Researcher: The target is a BTB domain-containing protein from Pocillopora, possibly just one domain: MMLSPRKTEEEEGKEDLTNNQLDFSQPWHFSDVVLKVEEERFHVHRSILSMWSPTFSKMFTSGFREKTAEEVPLPGKIASQIREMLLAIYPTSAKEIDDENYSFLLDLAREYMIEKLTEKCEDFLIHKLRWPRQQHSSQCLDLLVTAQSYNLERLQEECIKNAGNLSRQELNSHSKRHEILLPNYRKLVDGIMERMENKLMELQRHSSGFGLY

The starting nanobody, numbered sequentially along its chain: QVQLVESGGGLVQAGGSLRLSCAASRRSSDPYEQAWFRQAPGKEREFVAKISYYRGRATYGDSVKGRFTISRDNAEYLVYLQMDSLKPEDTAVYYCAASDRFFDSTDPEKFYYWGQGTQVTVSS

Co-folded model of the target and the binder:
């Protein structure tokens, strides 16, 4: 009863108190620019975008036409993805990073230099990596390659740490092993060697415990 | 290959409470999103509640908000639905659902694993 620590792990879900989902399709308080993406129009704020994105800041302050334009086209962008980006950065939205949006949000954050959005995506991927009770060495290596391509330093370290069951055979046979950067590859090999050495010492202690050393 | 098993259904009088449980029969992959849906005879399946293991956030259907509470026990891989202030309109088969992906949607098509359902009947 009081000696059962598992009962203390019941957690009530935290209700989302930010139920006011932003629509962007209509002008709203202090909106002062429209992003035109495909056939959709997003009524947004130059100040908010500039605070989050040096790229938007430069767009709104250095271009004479963009500085005063009522509409700014974003050619080549997908409207649903831009909507997700806006929902993720606007302070009144509680849009979470998830498996459906992290990949394109990383691309958009890189293009628009939105470091806080990159950080949110990295935090999500780190949380997801820590969640499974069992080791998923192949998935850790896939995610390591992704983390390298987006320069996600914290996620790279976490992938290496969470490759706890990684064997030499698994590393050598992984389809993307050639994409692993040399410093990270060395850390993976060091981890494999350390686990093998610990196993050997454990076996030696077990043998010494029964033998006359 | 998660299999879900609901329990805790039954007959209760209006204004009463019930607690539903959902247990996973396989532990090789932890679900990331777990939810309850319900279906009354002749009606479409309705979203009731969802809990995400990312940040522990819960989402509720409008008809149950303030009356139902979703919770989880991470050590036992159990998800609960506490149903308070029950009404005859809550009478339905309640289904547990899960996914091994994080997402914000309440669309039943996003959930890959489903239980068999448990009957809840609220008498007036």
């Amino acid at each position: 009863m009081m000696l059962s620590p598992r009962k203390t792990e019941e957690e009530e879900g935290k209700e989302d108190l930010t139920n006011n989902q932003l629509d962007f399709s209509q002008p709203w308080h202090f909106s002062d620019v429209v992003l035109k993406v495909e056939e959709e129009r997003f009524h947004v704020h130059r100040s908010i975008l500039s605070m989050w994105s040096p790229t938007f800041s430069k767009m709104f302050t250095s271009g004479f036409r963009e500085k005063t334009a009522e509409e700014v086209p974003l050619p080549g962008k997908i409207a649903s993805q831009i909507r997700e980006m806006l929902l993720a950065i606007y302070p009144t939205s509680a849009k979470e990073i998830d498996d459906e949006n992290y990949s394109f949000l990383l691309d958009l954050a890189r293009e628009y230099m939105i470091e806080k959005l990159t950080e949110k995506c990295e935090d999500f991927l780190i949380h997801k990596l820590r969640w499974p009770r069992q080791q998923h060495s192949s998935q850790c290596l896939d995610l390591l390659v992704t983390a390298q391509s987006y320069n996600l330093e914290r996620l790279q370290e976490e992938c290496i740490k969470n490759a706890g069951n990684l064997s030499r055979q698994e590393l050598n046979s992984h389809s993307k092993r050639h994409e692993i950067l040399l410093p990270n590859y060395r850390k993976l090999v060091d981890g494999i060697m350390e686990r093998m050495e610990n196993k050997l010492m454990e076996l030696q202690r077990h043998s010494s415990g029964f033998g006359l050393y | 290959q998660v299999q879900l098993v609901e329990s805790g259904g039954g007959l209760v009088q209006a204004g009463g409470s019930l607690r539903l449980s959902c247990a996973a029969s396989r532990r090789s992959s932890d679900p990331y999103e777990q939810a309850w849906f319900r279906q009354a005879p002749g009606k479409e399946r309705e979203f009731v509640a969802k809990i995400s293991y990312y940040r522990g956030r819960a989402t509720y259907g409008d008809s149950v908000k303030g009356r139902f509470t979703i919770s989880r026990d991470n050590a036992e891989y159990l998800v609960y639905l506490q149903m308070d202030s029950l009404k005859p309109e809550d009478t339905a088969v309640y289904y547990c659902a899960a996914s091994d992906r994080f997402f914000d949607s309440t669309d039943p098509e996003k959930f890959y694993y489903w239980g068999q359902g448990t009957q809840v009947t609220v008498s007036s």

Modeller: All structures and binding outcomes here are computed, not measured.

Researcher: What does Asp104Ser in CDR3 do? Asp104 forms a salt bridge with target Lys95, and its backbone hydrogen-bonds to target Asp98.

Modeller: Computed binding goes up, making this the best design so far. Ser104 keeps the backbone bond but loses Lys95. Shedding a negative charge beside the target's acidic loop may outweigh the salt bridge.

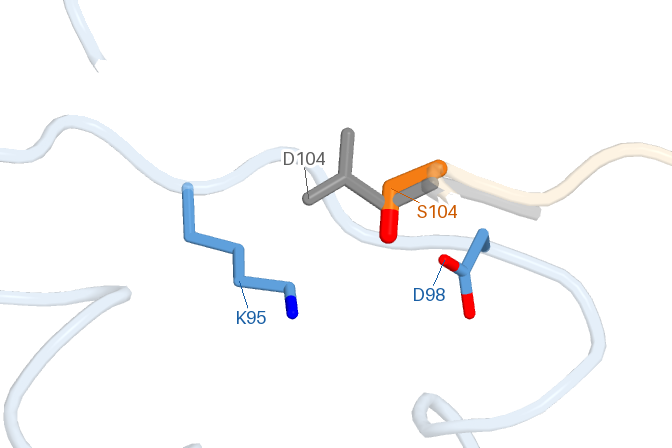
Asp104Ser near Lys95 and Asp98, with the old side chain gray, the new one orange and target residues blue. The close-ups each come from a single predicted structure, whose polar contacts are dashed; the text follows the consensus of the predictions, so the two can differ.

Researcher: And Tyr32Ile in CDR1, where the tyrosine rests against target Trp131 and Pro132?

Modeller: It is a poorer predicted binder and is dropped. Ile32 reaches only Trp131, and binder Pro31 loses its backbone bond to that tryptophan. A broad ring probably covers this patch better.

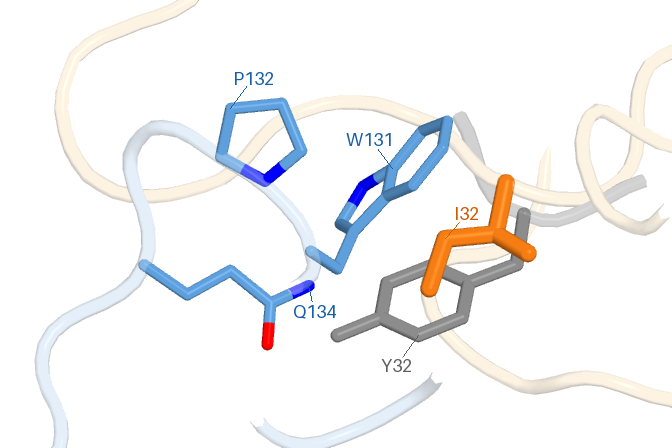
Tyr32Ile beside target Trp131, Pro132 and Gln134.

Researcher: What about Ser28Leu + Asp30Tyr in CDR1? Ser28 grazes target Gln134, while Asp30 brushes Trp131 and Arg133.

Modeller: Computed binding goes down sharply, so neither stays. The variant has no reliable docking position, leaving no contacts to explain the loss.

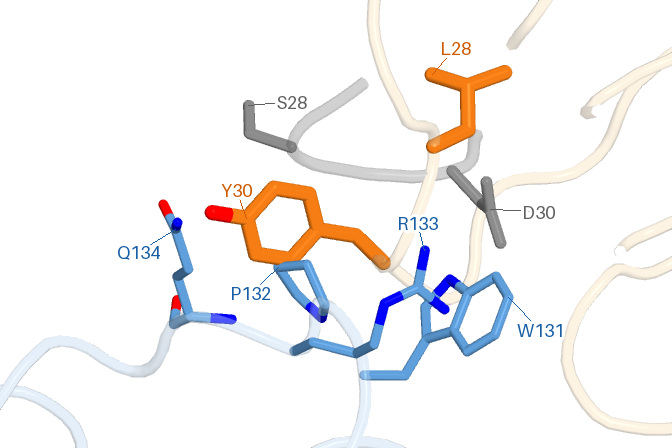
Ser28Leu + Asp30Tyr laid onto the earlier pose, near target Trp131, Pro132, Arg133 and Gln134.

Researcher: How does Asp30Leu fare alone, replacing that same lightly touching aspartate?

Modeller: Computed binding holds level, and Asp30 stays. Leu30 meets target Pro132, and binder Tyr32 gains Lys128 and Arg133, but the extra packing brings no clear benefit.

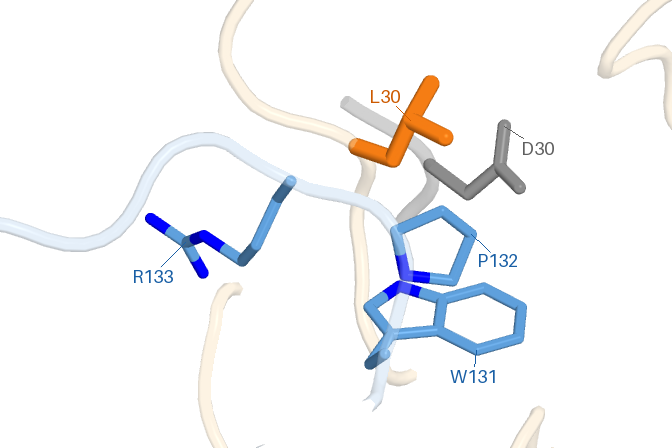
Asp30Leu with target Trp131, Pro132 and Arg133.

Researcher: In CDR2, Tyr54 lies against target Phe124 and His127. What does Tyr54Phe do?

Modeller: That makes a poorer predicted binder, so Tyr54 remains. The ring keeps both partners, but binder Pro31 and Tyr53 lose backbone bonds to target Trp131 and His127. The hydroxyl may help seat the loops.

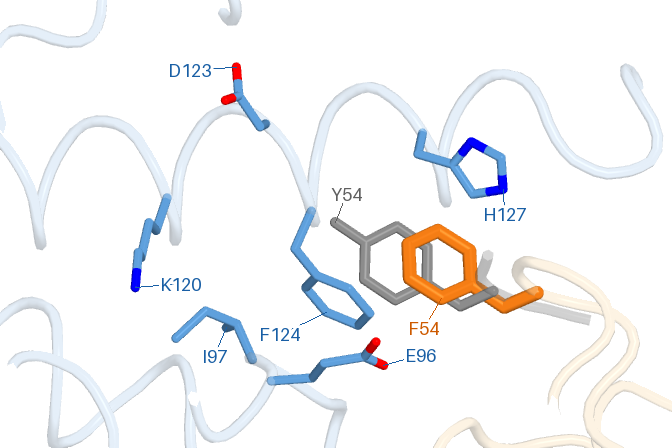
Tyr54Phe among target residues including Asp123, Phe124 and His127.

Researcher: What of Ser28Glu, at the serine that skims target Gln134?

Modeller: Computed binding goes up, and this becomes the best design so far. Glu28 has no lasting target contact, so any effect is probably indirect, perhaps through the shape of CDR1.

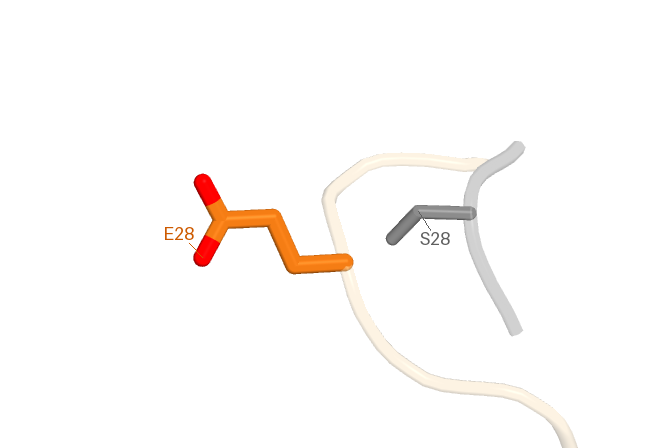
Ser28Glu, with the old binder laid onto the new pose and no target residue close enough to draw.

Researcher: Asp30 now touches target Pro132 and forms a salt bridge with Arg133, while Phe103 in CDR3 leans on target Glu100. What happens with Asp30Phe + Phe103Tyr?

Modeller: The variant is a much poorer predicted binder and is discarded. Tyr103 keeps Glu100, but Phe30 shifts to Trp131, and binder Tyr77 loses Arg133. A ring at 30 may disturb this edge, though either substitution could be responsible.

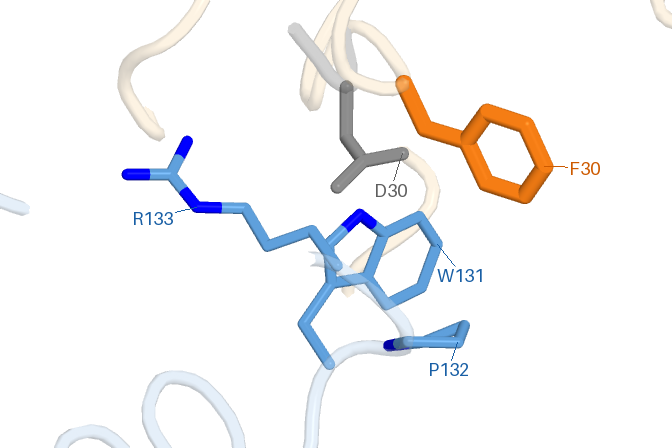
Asp30Phe near target Trp131, Pro132 and Arg133.

Researcher: And Gly56Thr + Ser104Ile? Gly56 in CDR2 pairs backbones with target Lys14, and Ser104 has its backbone bond to Asp98.

Modeller: Computed binding goes down steeply, and both are rejected. Those bonds survive, Thr56 adds a hydrogen bond to target Glu11, and Ile104 packs against Lys95, Glu96 and Asp98. The contacts don't explain the loss, although either branched side chain might strain its loop.

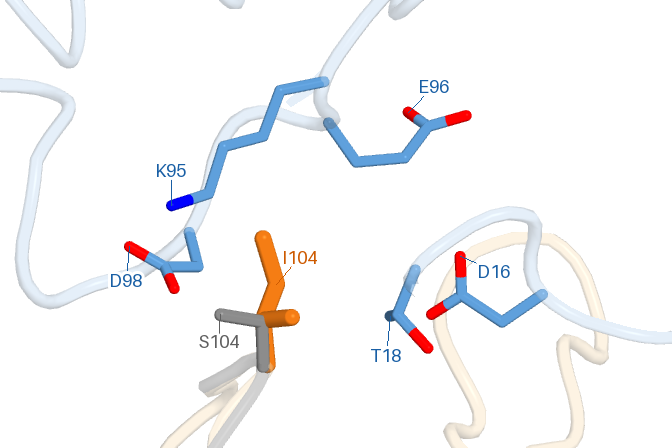
Ser104Ile beside target residues including Lys95, Glu96 and Asp98.

Researcher: What about Tyr54Leu + Phe102Ser? Tyr54 covers target Phe124 and His127. Phe102 in CDR3 touches both, plus Lys128 and Trp131, and its backbone bonds to Asp99.

Modeller: This is a poorer predicted binder, so both rings stay. Leu54 trades Phe124 for Trp131. Ser102 retains the backbone bonds but packs only against Phe124. Reduced aromatic cover of the target helix is a plausible cause, though the two effects can't be separated.

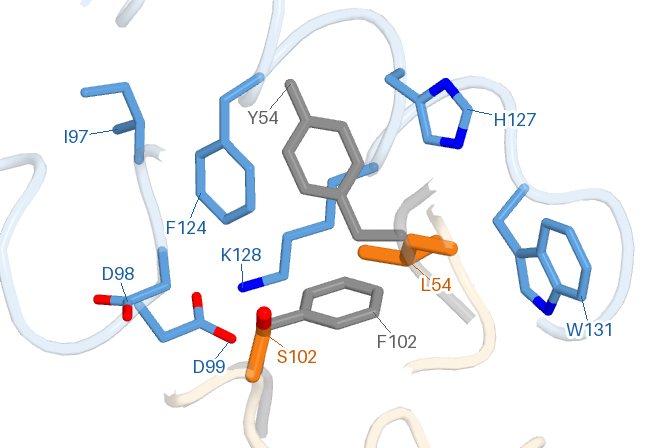
Tyr54Leu + Phe102Ser around target Asp99, Phe124, His127, Lys128 and Trp131.

Researcher: Ile51 in CDR2 sits against target Gly13, and Arg101 in CDR3 touches and hydrogen-bonds to target Asp99. How does Ile51Lys + Arg101Glu do?

Modeller: Computed binding goes down a long way, and the pair is dropped. No trustworthy pose emerges. Lysine might be poorly accommodated at 51, or Glu101 might repel Asp99.

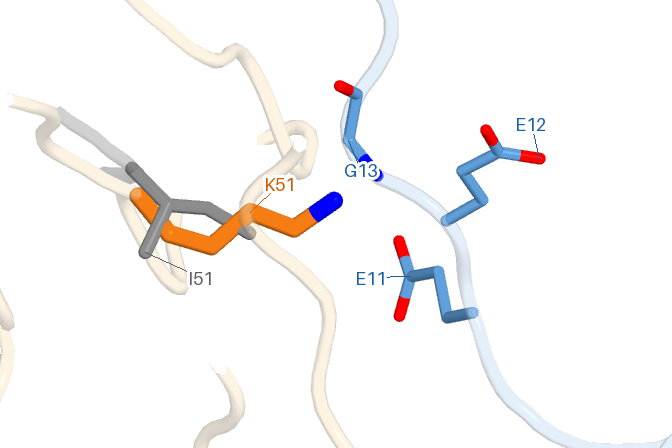
Ile51Lys near target Glu11, Glu12 and Gly13.

Researcher: And Asp30Gly + Phe102Tyr? Asp30 holds target Pro132 and Arg133, while Phe102 spans Phe124, His127, Lys128 and Trp131.

Modeller: This better predicted binder becomes the best design so far. Gly30 gives up the salt bridge and only brushes Trp131 and Pro132. Tyr102 keeps the Asp99 backbone bonds, swaps Trp131 for Asp98 and adds a hydrogen bond to His127. That bond may help, but neither substitution is tested alone.

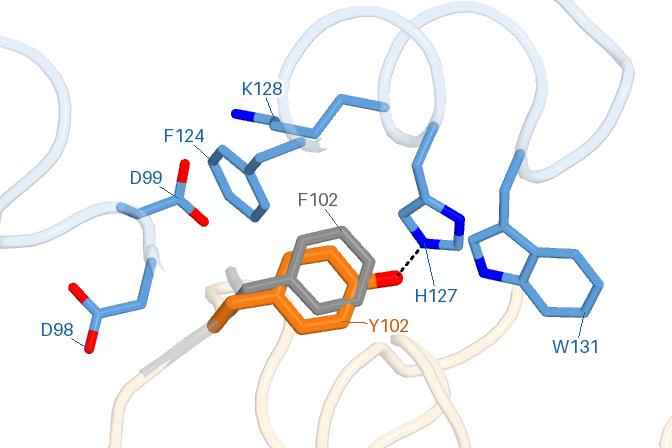
Phe102Tyr with target Asp98, Asp99, Phe124, His127, Lys128 and Trp131.

Researcher: What does Ile51Arg do by itself, at the isoleucine touching target Gly13?

Modeller: It gives a far poorer predicted binder, so Ile51 stays. Arg51 keeps Gly13 and gains a salt bridge with target Glu11, but binder Arg55 loses its bridge to Glu96. As with lysine, a long charged side chain may unsettle CDR2.

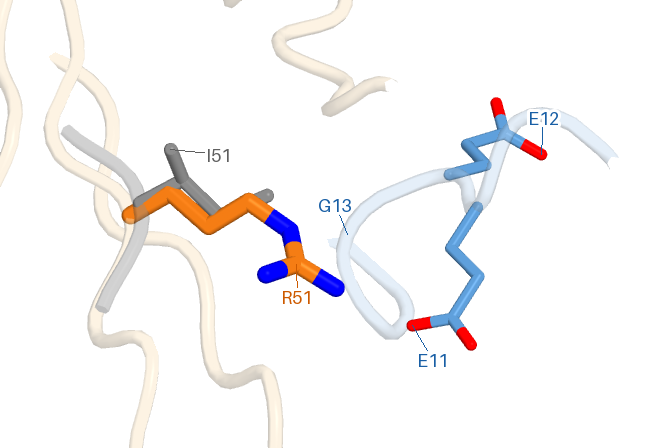
Ile51Arg beside target Glu11, Glu12 and Gly13.

Researcher: Tyr53 in CDR2 rests on target Trp131. What about Tyr53Asn?

Modeller: Computed binding is essentially unchanged, and Tyr53 is retained. Asn53 still touches Trp131, suggesting that this contact doesn't need a ring.

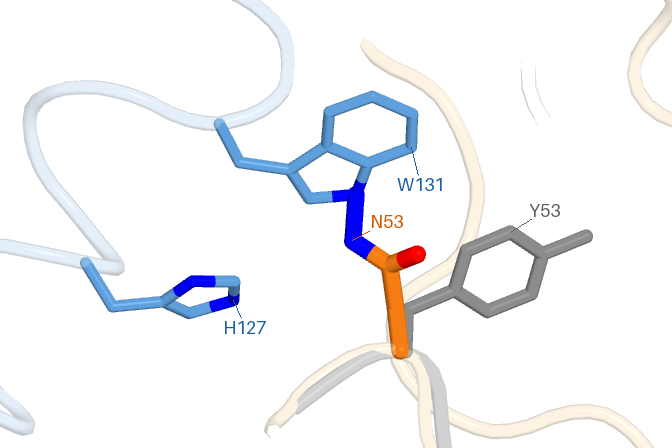
Tyr53Asn near target His127 and Trp131.

Researcher: And Gly56Asn, at the glycine that pairs backbones with target Lys14?

Modeller: It is a comparable predicted binder and isn't adopted. Asn56 keeps that pairing, touches target Glu11 and bonds to the Glu12 backbone. Binder Asp73 and Asn74 gain bonds to target Arg6 and Glu9, but binder Arg72 loses its Glu11 salt bridge. Gains and losses may cancel.

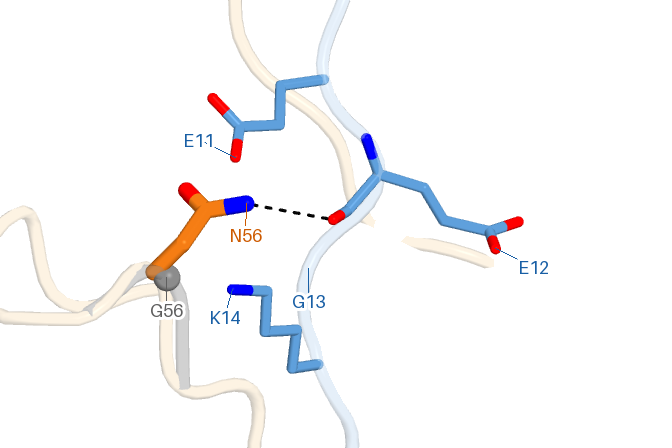
Gly56Asn alongside target Glu11, Glu12, Gly13 and Lys14.

Researcher: How about Arg101Lys, where the arginine lies against target Asp99?

Modeller: Computed binding barely moves, so Arg101 remains. Lys101 makes the same contact, and either positive side chain seems to suit this acidic loop.

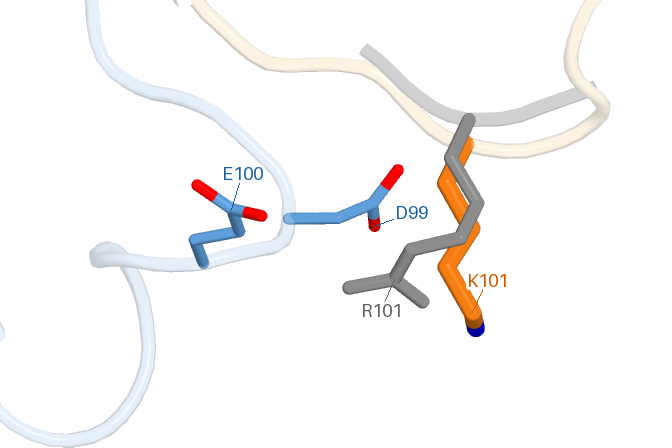
Arg101Lys by target Asp99 and Glu100.

Researcher: Arg57 in CDR2 forms a salt bridge with target Glu96, and Phe103 touches target Glu100. What comes of Arg57His + Phe103Glu?

Modeller: A much poorer predicted binder, which is set aside. Its placement is too uncertain to read contacts. Both substitutions make the binder less positive opposite glutamates, so either could contribute.

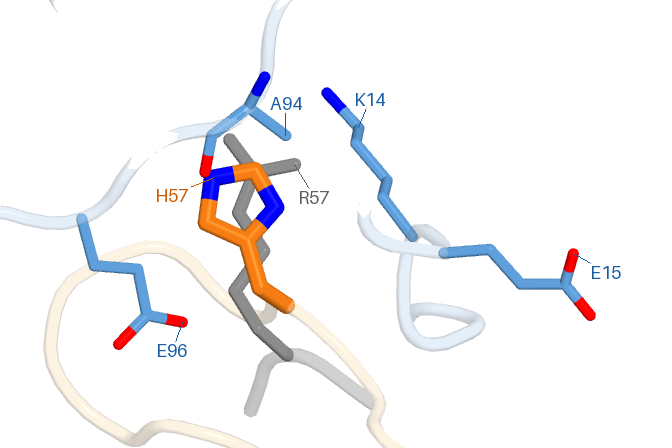
Arg57His near target Lys14, Glu15, Ala94 and Glu96.

Researcher: And Thr59Asn in CDR2, where the threonine has no stable target contact?

Modeller: Computed binding stays about level, and Thr59 is kept. Asn59 only grazes target Asp16, probably too lightly to matter.

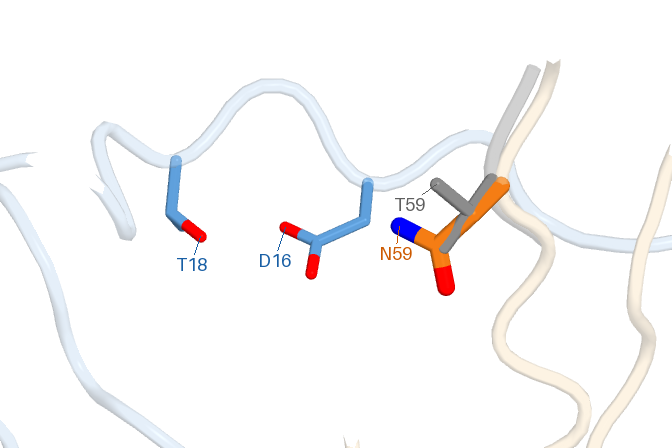
Thr59Asn near target Asp16 and Thr18.

Researcher: Which design is best overall?

Modeller: The one carrying Ser28Glu + Asp30Gly + Phe102Tyr + Asp104Ser. It is a far better predicted binder than the start, with a confidently modelled interface: QVQLVESGGGLVQAGGSLRLSCAASRRESGPYEQAWFRQAPGKEREFVAKISYYRGRATYGDSVKGRFTISRDNAEYLVYLQMDSLKPEDTAVYYCAASDRYFSSTDPEKFYYWGQGTQVTVSS

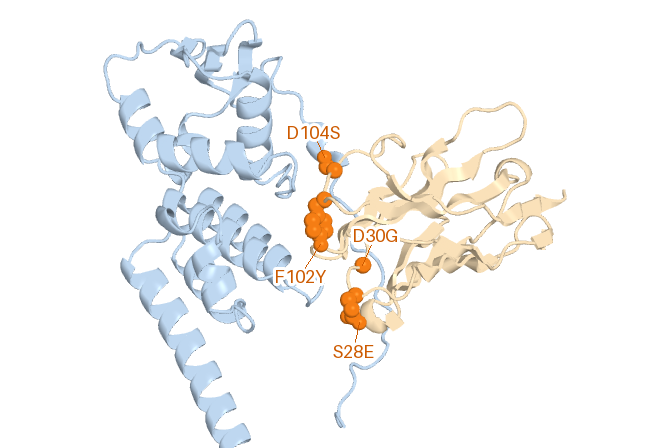
The final complex, with the target pale blue, the binder pale orange and side chains differing from the start as orange spheres.

Researcher: What does this target want from a binder?

Modeller: The predictions favor aromatic cover of target Phe124, His127, Lys128 and Trp131, supplied by tyrosines at binder positions 32, 54 and 102. The ring at 53 appears dispensable.

The target's Glu10 to Asp16 stretch is held by backbone pairing with binder Gly56, Ala58, Ile70 and Arg72, and by salt bridges from framework Arg19 and Arg72. Beside it, the predictions prefer isoleucine at 51 to a long charged residue.

Against the acidic loop from target Glu96 to Glu100, the favored design places positive side chains at 55, 57, 101 and 110, phenylalanine at 103 and a small neutral serine at 104. In CDR1, glutamate is favored at 28, and position 30 tolerates glycine or leucine.

The predictions argue against adding negative charge opposite that acidic loop or putting rings at 30, although both warnings rest largely on paired substitutions. Extra contacts alone don't reliably raise computed binding.